Scientist: How does a small protein grip a surface made largely of hydrophobic side chains and proline-rich loops, with scattered charges among them? That is the problem posed by this site on an LRAT domain-containing protein from Gammaproteobacteria.

The target is: MTEAAIPLGTVKTTPAQDQSPAQLYLVGQEDFVIPVVFPDYLIHIDGYEAEIFGRKITIPAQKAPYLGHAGVLIVNGKNGLTKYYEYGRYGPDGKTRSGKIPDVALKGGMITESSLKKTLRAVSSNHGQSGRIAGVVLRGQVFDQALAWLKAKEAENADPKRQAYDLGNYNCMTFVADLVDHIGLDSPFRPPVVIPSAYMKQFQFSNPDLDYDYVNDTLEISD

The starting 64-residue minibinder is: MITKEEFEEFLEELNKGFNEEYEEKYYEKAKKKSGITKEEFEKKMKEYKETAEKTFEHLFKEYQ

The predicted pose of the binder on its target:
Amino acid sequence: MTEAAIPLGTVKTTPAQDQSPAQLYLVGQEDFVIPVVFPDYLIHIDGYEAEIFGRKITIPAQKAPYLGHAGVLIVNGKNGLTKYYEYGRYGPDGKTRSGKIPDVALKGGMITESSLKKTLRAVSSNHGQSGRIAGVVLRGQVFDQALAWLKAKEAENADPKRQAYDLGNYNCMTFVADLVDHIGLDSPFRPPVVIPSAYMKQFQFSNPDLDYDYVNDTLEISD
Amino acid sequence: MITKEEFEEFLEELNKGFNEEYEEKYYEKAKKKSGITKEEFEKKMKEYKETAEKTFEHLFKEYQ
Repeated sequence: MTEAAIPLGTVKTTPAQDQSPAQLYLVGQEDFVIPVVFPDYLIHIDGYEAEIFGRKITIPAQKAPYLGHAGVLIVNGKNGLTKYYEYGRYGPDGKTRSGKIPDVALKGGMITESSLKKTLRAVSSNHGQSGRIAGVVLRGQVFDQALAWLKAKEAENADPKRQAYDLGNYNCMTFVADLVDHIGLDSPFRPPVVIPSAYMKQFQFSNPDLDYDYVNDTLEISD
Repeated sequence: MITKEEFEEFLEELNKGFNEEYEEKYYEKAKKKSGITKEEFEKKMKEYKETAEKTFEHLFKEYQ
């Protein structure tokens, strides 16, 4: 049978051509960082003043479509330990919060599709309004560094002098991009205003991507 | 309160942000990672700009 996992990375430069059981040698055992966006997410805005391109603009109370919401999954490549974090305006100002989600399962250093579906479904149910997910998969030896940064951002919730939420340049998607930059991975070149759904398309141009359909519970992974 | 004229001025500022330097750097990154053609890239970039404009048009419509 069956579905032997293919290790990421190489153990050496020697060609590994085999019919024998592949050595499931996890070179580096790289972690996964999975930025996600819920493109259909409907944001409730209580009304506030924003500054966009140096202009003060009053945003009326409304439910705002077309922006989307963003968060990030990080996965420890050694054991599948999975964490979800997001940043958003959950009160008078922005707050970082974590989510309870299932850990993924690893097989041969790769996340199994069935476990990823289960995790993504839980993320969408709890944080994405049960909507579809668009995302990308980034790799690196970065889990501990990412988790430390995320925990520090969550601890900032207690600081009333923390940087304020800004719809254009300090929002749920810039939070994700800042994490990716902090851990030395590639984020897209940042436009003057970062819109989650549109910025994710930039991620997807240059990375392995995923698309989860909540209604049908189907997951498509490209590359 | 945002007038139609102010909204149009805002859209001009937004479009200046998608300048030649930004698009060149982004195309080179996308080409390196995915092999995207220039034609495909330009189509996707147009979609990004349209999405951004539509998003802000909707967000501000209660003041026009």

Colleague: It has to cover nonpolar surface without stranding polar groups. All the structures and binding outcomes here are computed, with no measured affinities behind them.

Scientist: What does His58Asn do in the binder's third helix?

Colleague: The starting design has no reliable placement, so the histidine's contacts are unknown. Predicted affinity is essentially unchanged. Asn58 rests against target Tyr66, but the start remains the incumbent, our best design so far.

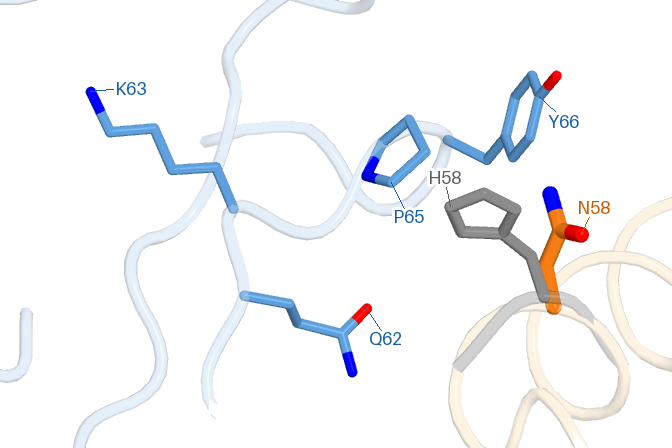
His58Asn near target Pro65 and Tyr66, with the old side chain gray, the new one orange and target residues blue. Dashes in these pictures mark polar contacts in a single prediction; the text counts only contacts that most of the models share.

Scientist: And Leu14Arg in the first helix, with Ala30Ser and Ser34Thr in the second?

Colleague: Their original contacts are likewise unknown. This variant is predicted to bind worse. It cannot be placed reliably either, so contacts offer no explanation.

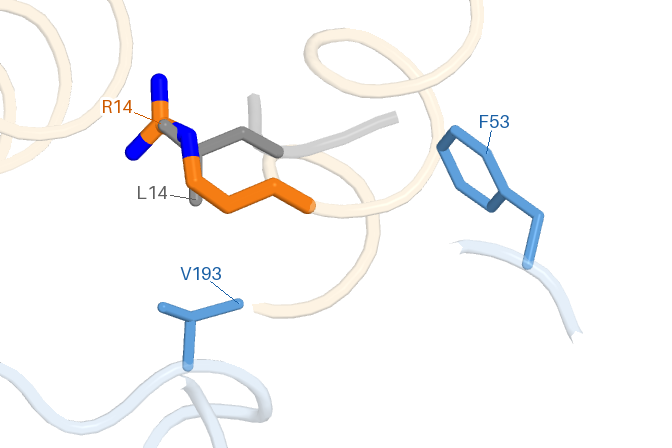
Leu14Arg near target Phe53 and Val193.

Scientist: What about Tyr26Ser in the second helix?

Colleague: The tyrosine's partners are also uncertain. Predicted affinity is far higher, making this the incumbent. Ser26 only grazes target Phe189, which suggests that the gain comes from removing a bulky ring that obstructs docking.

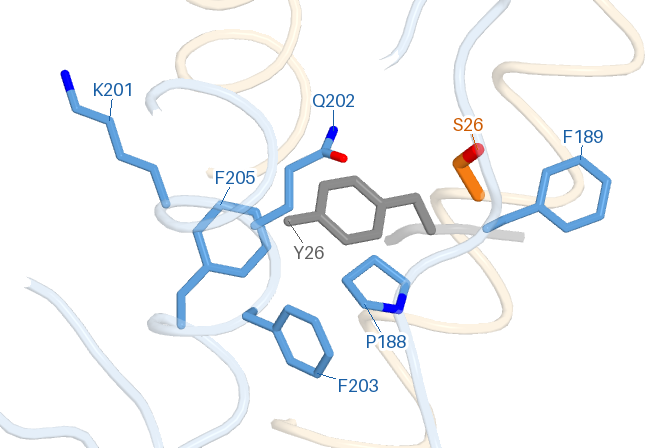
Tyr26Ser near target Phe189, Gln202 and Phe205.

Scientist: How does Thr55Val fare in the third helix?

Colleague: Thr55 lies against target Leu67. The variant is predicted to bind better and is carried forward. Val55 touches target Tyr66, Leu67 and Ile195; exchanging a hydroxyl for a methyl probably suits this nonpolar patch. Binder Tyr48 also gains contact with target Ile195, while binder Ser34 loses a hydrogen bond.

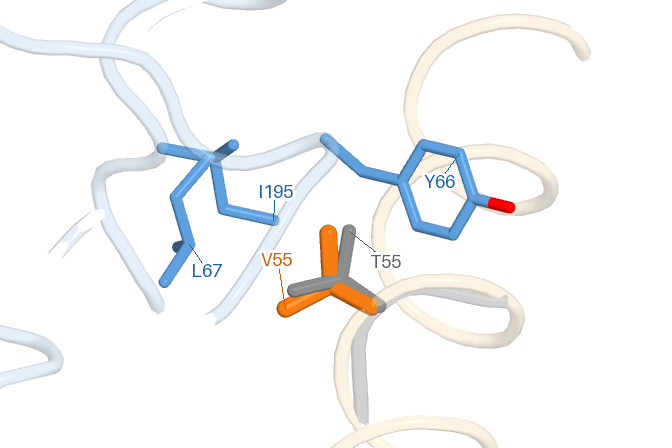
Thr55Val near target Tyr66, Leu67 and Ile195.

Scientist: What happens with Lys33Gln in the second helix?

Colleague: Lys33 forms a salt bridge with target Asp186, touches Ser206 and hydrogen-bonds to Asn207. The replacement is predicted to be tolerated, leaving the incumbent in place. Gln33 hydrogen-bonds to the backbone of target Ser187, perhaps offsetting the salt bridges lost here and at binder Lys29.

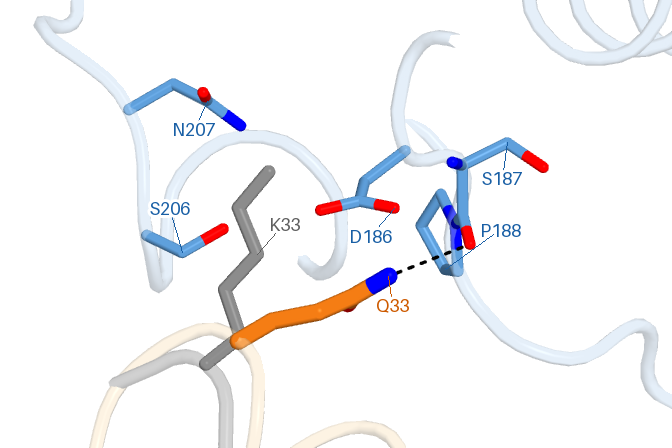
Lys33Gln near target Asp186, Ser187 and Asn207.

Scientist: Take Phe10Ile, Glu23Leu and Lys44His together, one in each helix.

Colleague: Phe10 sits against target Ile52, Phe53 and Ile57, Glu23 has no lasting contact, and Lys44 touches target Phe205. The combination comes out ahead in the prediction and becomes the incumbent. Ile10 keeps the same partners, Leu23 still has none, and His44 adds target Lys201 and a hydrogen bond to Gln202. That bond or a better hydrophobic fit may help, but no single replacement can be credited.

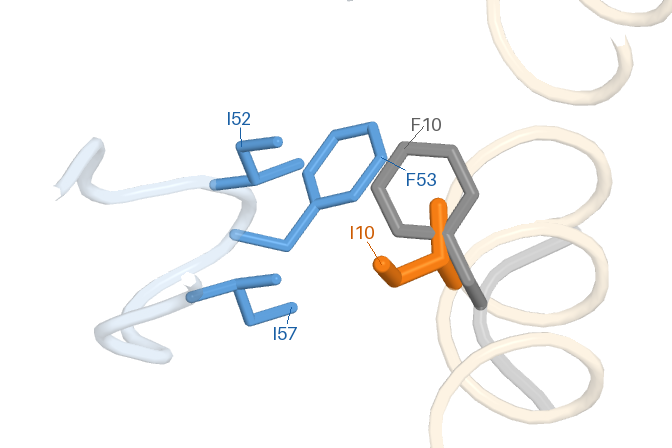
Phe10Ile near target Ile52, Phe53 and Ile57.

Scientist: What of Glu9Lys in the first helix, with Val55Phe and His58Glu?

Colleague: Glu9 pairs with target Arg55, Val55 touches target Tyr66 and Leu67, and His58 touches target Pro65 and Tyr66. Predicted affinity is lower. Lys9 puts a positive charge beside that arginine, Phe55 trades target Tyr66 for Leu167, and Glu58 keeps the histidine's partners. Repulsion or bulk could be responsible; this variant cannot separate them.

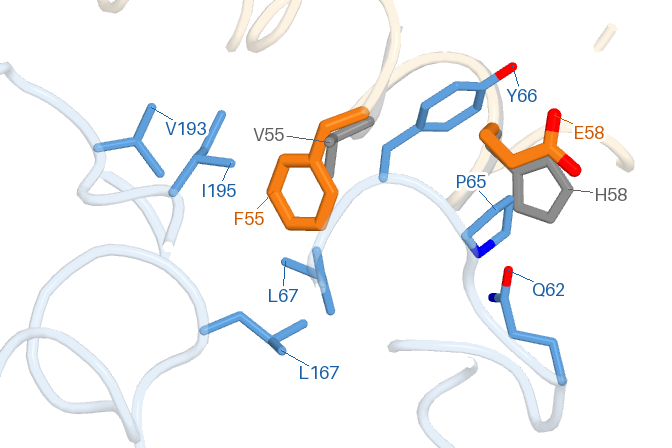
Val55Phe and His58Glu near target Pro65, Tyr66, Leu67 and Leu167.

Scientist: And Tyr48Ile in the third helix?

Colleague: Tyr48 lies among target Pro191, Ile195, Ala198 and Tyr199, hydrogen-bonding to the backbone of Val193 and Ile195. The replacement is expected to reduce affinity. Ile48 touches target Ala198, Lys201 and Gln202 instead, probably lacking the reach and hydroxyl needed to engage the loop.

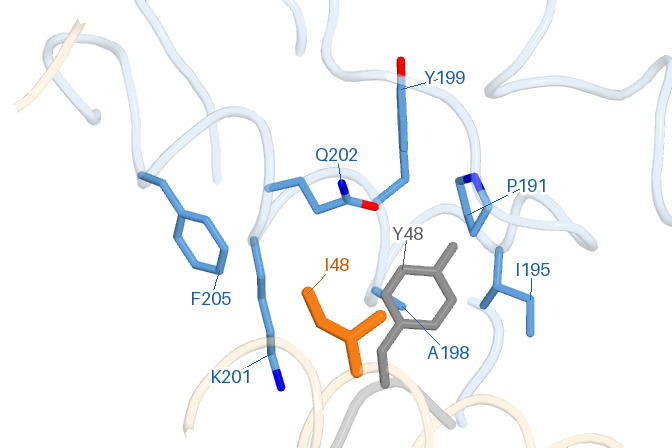
Tyr48Ile near target Pro191, Ile195, Ala198 and Tyr199.

Scientist: Suppose Tyr22Glu and Ser26Val in the second helix accompany Ile36Trp in the following loop.

Colleague: Tyr22 covers target Phe189, Arg190 and Pro191, Ser26 brushes target Phe189, and Ile36 meets target Phe205. The prediction is about level, so the incumbent stays. Glu22 has no lasting contact, while Val26 meets target Phe189 and Trp36 spans target Phe189, Gln202 and Phe205. Gains and losses may cancel.

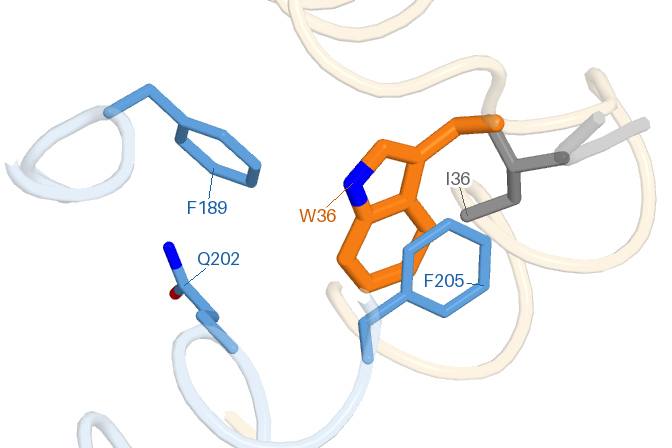
Ile36Trp near target Phe189, Gln202 and Phe205, with the old binder superimposed on the new pose.

Scientist: What does Ala30Leu do?

Colleague: Ala30 scarcely reaches target Phe205 and Ser206. Leucine is predicted to be advantageous and joins the incumbent. It settles against target Gln202 and Phe205, plausibly filling space that a methyl group leaves open.

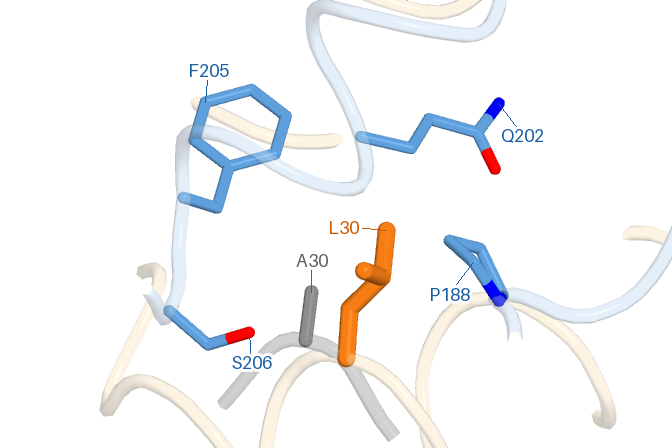
Ala30Leu near target Gln202, Phe205 and Ser206.

Scientist: How about Lys33Gln, Lys49Val and His58Glu together?

Colleague: Lys33 now hydrogen-bonds to the backbone of target Asp186, Lys49 in the third helix has no regular partner, and His58 touches target Pro65 and Tyr66. Predicted affinity hardly moves, and none is kept. Gln33 bonds to that aspartate's backbone and side chain, while the other positions' contacts are unchanged.

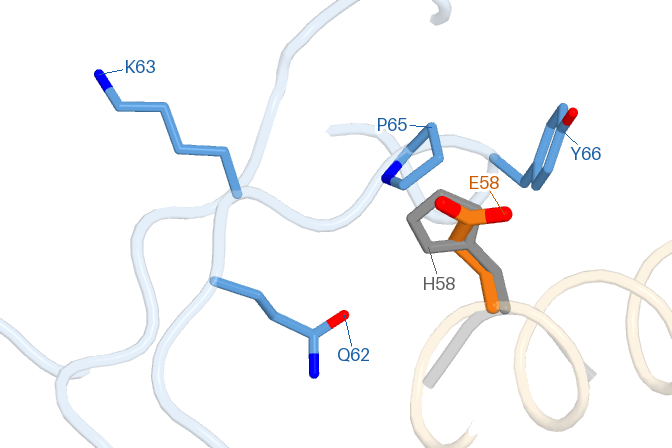
His58Glu near target Gln62, Pro65 and Tyr66.

Scientist: And His58Glu alone?

Colleague: Starting from the same histidine contacts, it is predicted to bind about equally well. Glu58 still touches target Pro65 and Tyr66, so this contact seems not to require a ring.

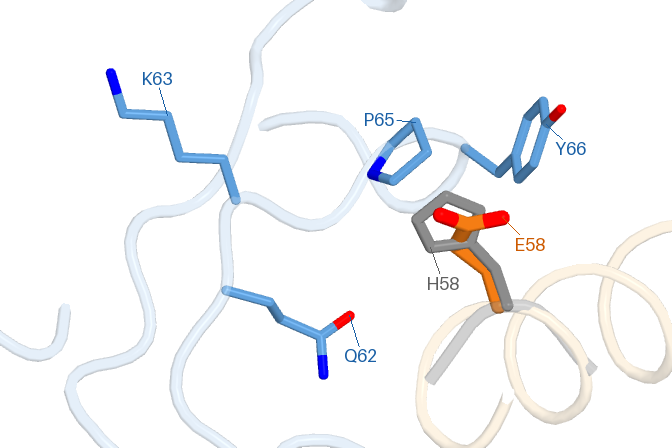
His58Glu beside target Lys63, Pro65 and Tyr66.

Scientist: What about Lys33Gln alone on this incumbent?

Colleague: The lysine has its bond to the backbone of target Asp186. The variant comes out even in the prediction. Gln33 merely skims target Asp186, Ser187, Pro188 and Ser206, suggesting that the bond is dispensable.

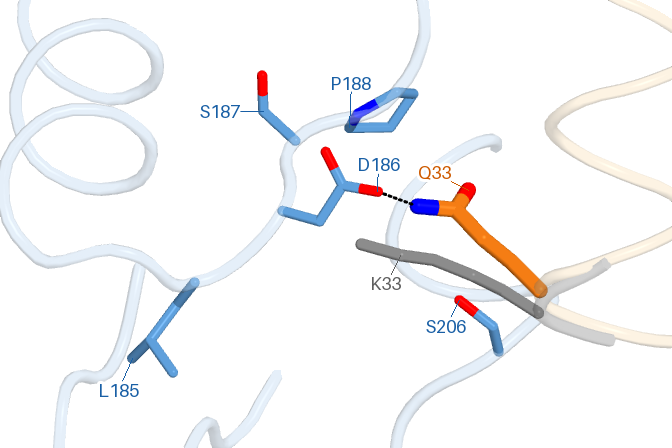
Lys33Gln near target Asp186, Ser187, Pro188 and Ser206.

Scientist: How does Lys54Leu fare in the third helix?

Colleague: Lys54 leans on target Tyr66. Leucine is predicted to be tolerated, without gain. It touches the same ring, perhaps doing only what lysine's hydrocarbon stem already does.

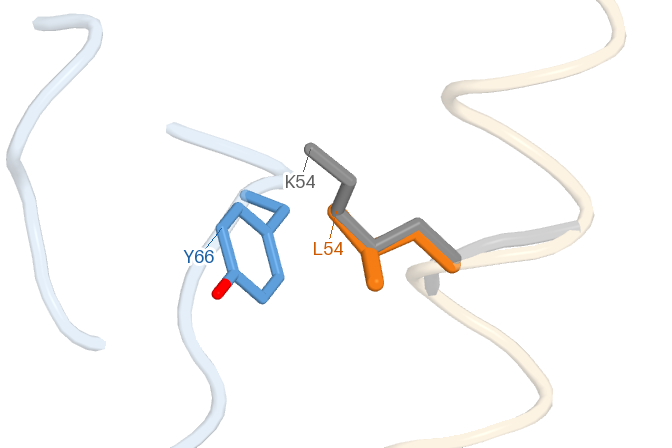
Lys54Leu beside target Tyr66.

Scientist: And Ile2Val, near the binder's amino terminus?

Colleague: Ile2 touches target Ile57. Predicted binding is much the same. Val2 preserves that contact, so the extra carbon appears unimportant.

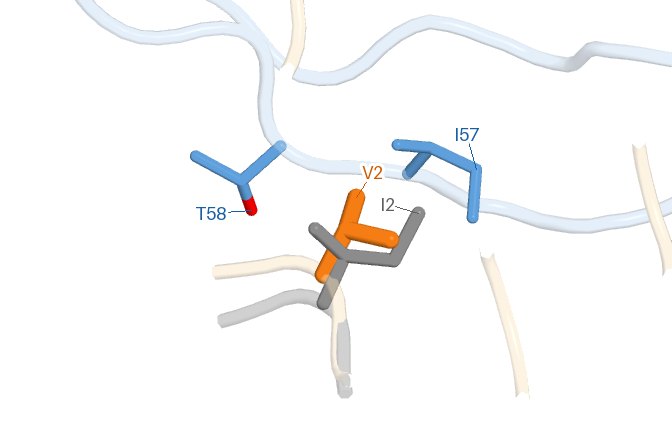
Ile2Val near target Ile57 and Thr58.

Scientist: What happens with Tyr22Gln?

Colleague: Tyr22 now lies along target Phe189, Arg190, Pro191 and Pro192. The variant comes out behind in the prediction. Gln22 retains only target Phe189, and binder His44 loses its hydrogen bond. A broad ring probably covers this loop better; the earlier Tyr22Glu may have been cushioned by its accompanying replacements.

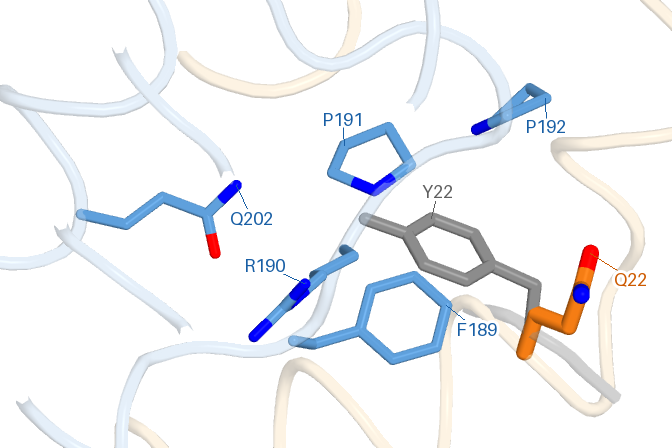
Tyr22Gln near target Phe189, Arg190, Pro191 and Pro192.

Scientist: What does Glu9Lys do by itself?

Colleague: Glu9 has its salt bridge to target Arg55. The reversal is predicted to be tolerated, though it is not kept. Lys9 touches the arginine despite their like charges, perhaps screened by water. With His58Glu also neutral, Val55Phe becomes the likeliest cause of their combined setback, although the incumbent has since changed.

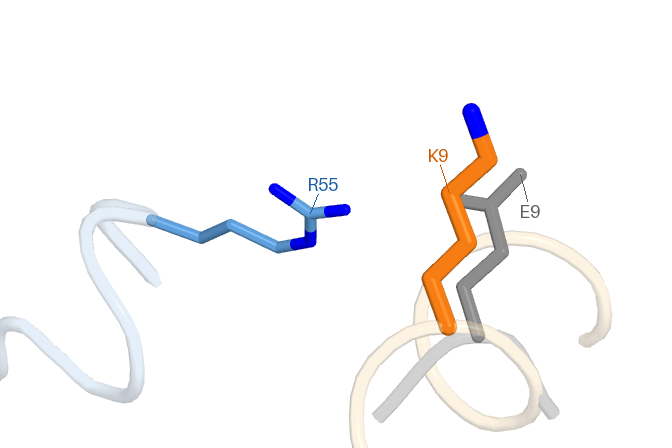
Glu9Lys beside target Arg55.

Scientist: And Tyr48Ile, now that the binder carries Leu30?

Colleague: Tyr48 has the same packing partners and backbone hydrogen bonds as before. Predicted affinity is far lower. Ile48 touches only target Ala198 and Gln202, and binder Leu30 loses contact with that glutamine. Again, the tyrosine seems to anchor the binder to the loop.

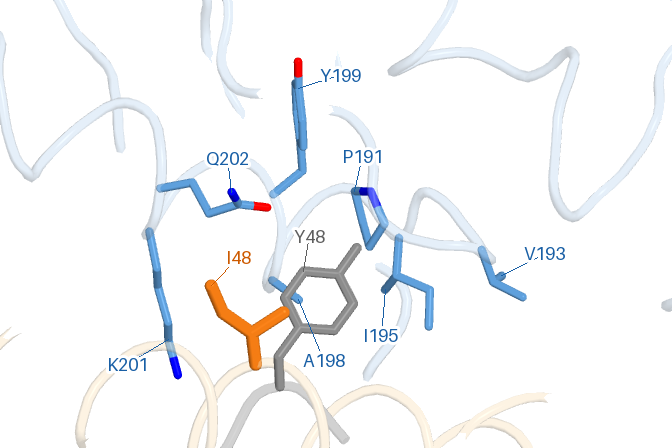
Tyr48Ile near target Val193, Ile195, Ala198 and Gln202.

Scientist: Which design is best overall?

Colleague: The one carrying Phe10Ile, Glu23Leu, Tyr26Ser, Ala30Leu, Lys44His and Thr55Val. It is predicted to bind far better than the start, with a confidently modelled interface.

Its sequence is: MITKEEFEEILEELNKGFNEEYLEKSYEKLKKKSGITKEEFEKHMKEYKETAEKVFEHLFKEYQ

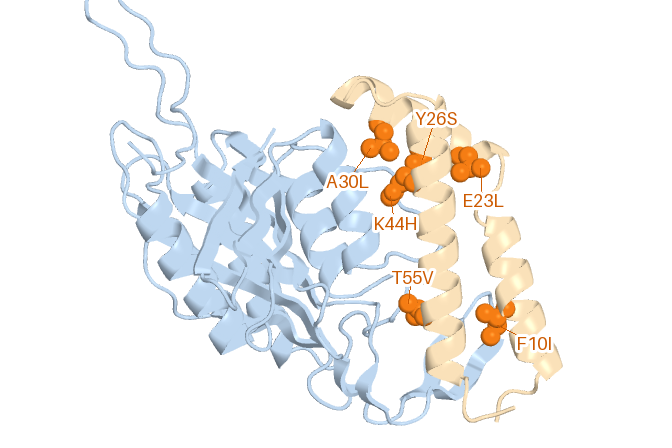
The final complex, with the target pale blue, the binder pale orange and side chains that differ from the start as orange spheres.

Scientist: So what does this target want from a binder?

Colleague: The predictions favor tyrosines at binder positions 48 and 22 against the target's proline-rich loop, the former also hydrogen-bonding to its backbone. They favor a small side chain at 26, leucine at 30 against target Phe205, and compact, nonpolar valine at 55 against target Tyr66 and Leu67. Binder Ile10 on the patch around target Phe53 and binder His44 beside target Gln202 are supported only as a group with Leu23. Binder positions 2, 9, 33, 54 and 58 accept the single replacements tried, so their charge pairs and light contacts appear secondary. The predictions argue against tyrosine at 26, probably against a large ring at 55, and against giving up the tyrosine at 22 without compensation or, above all, the one at 48.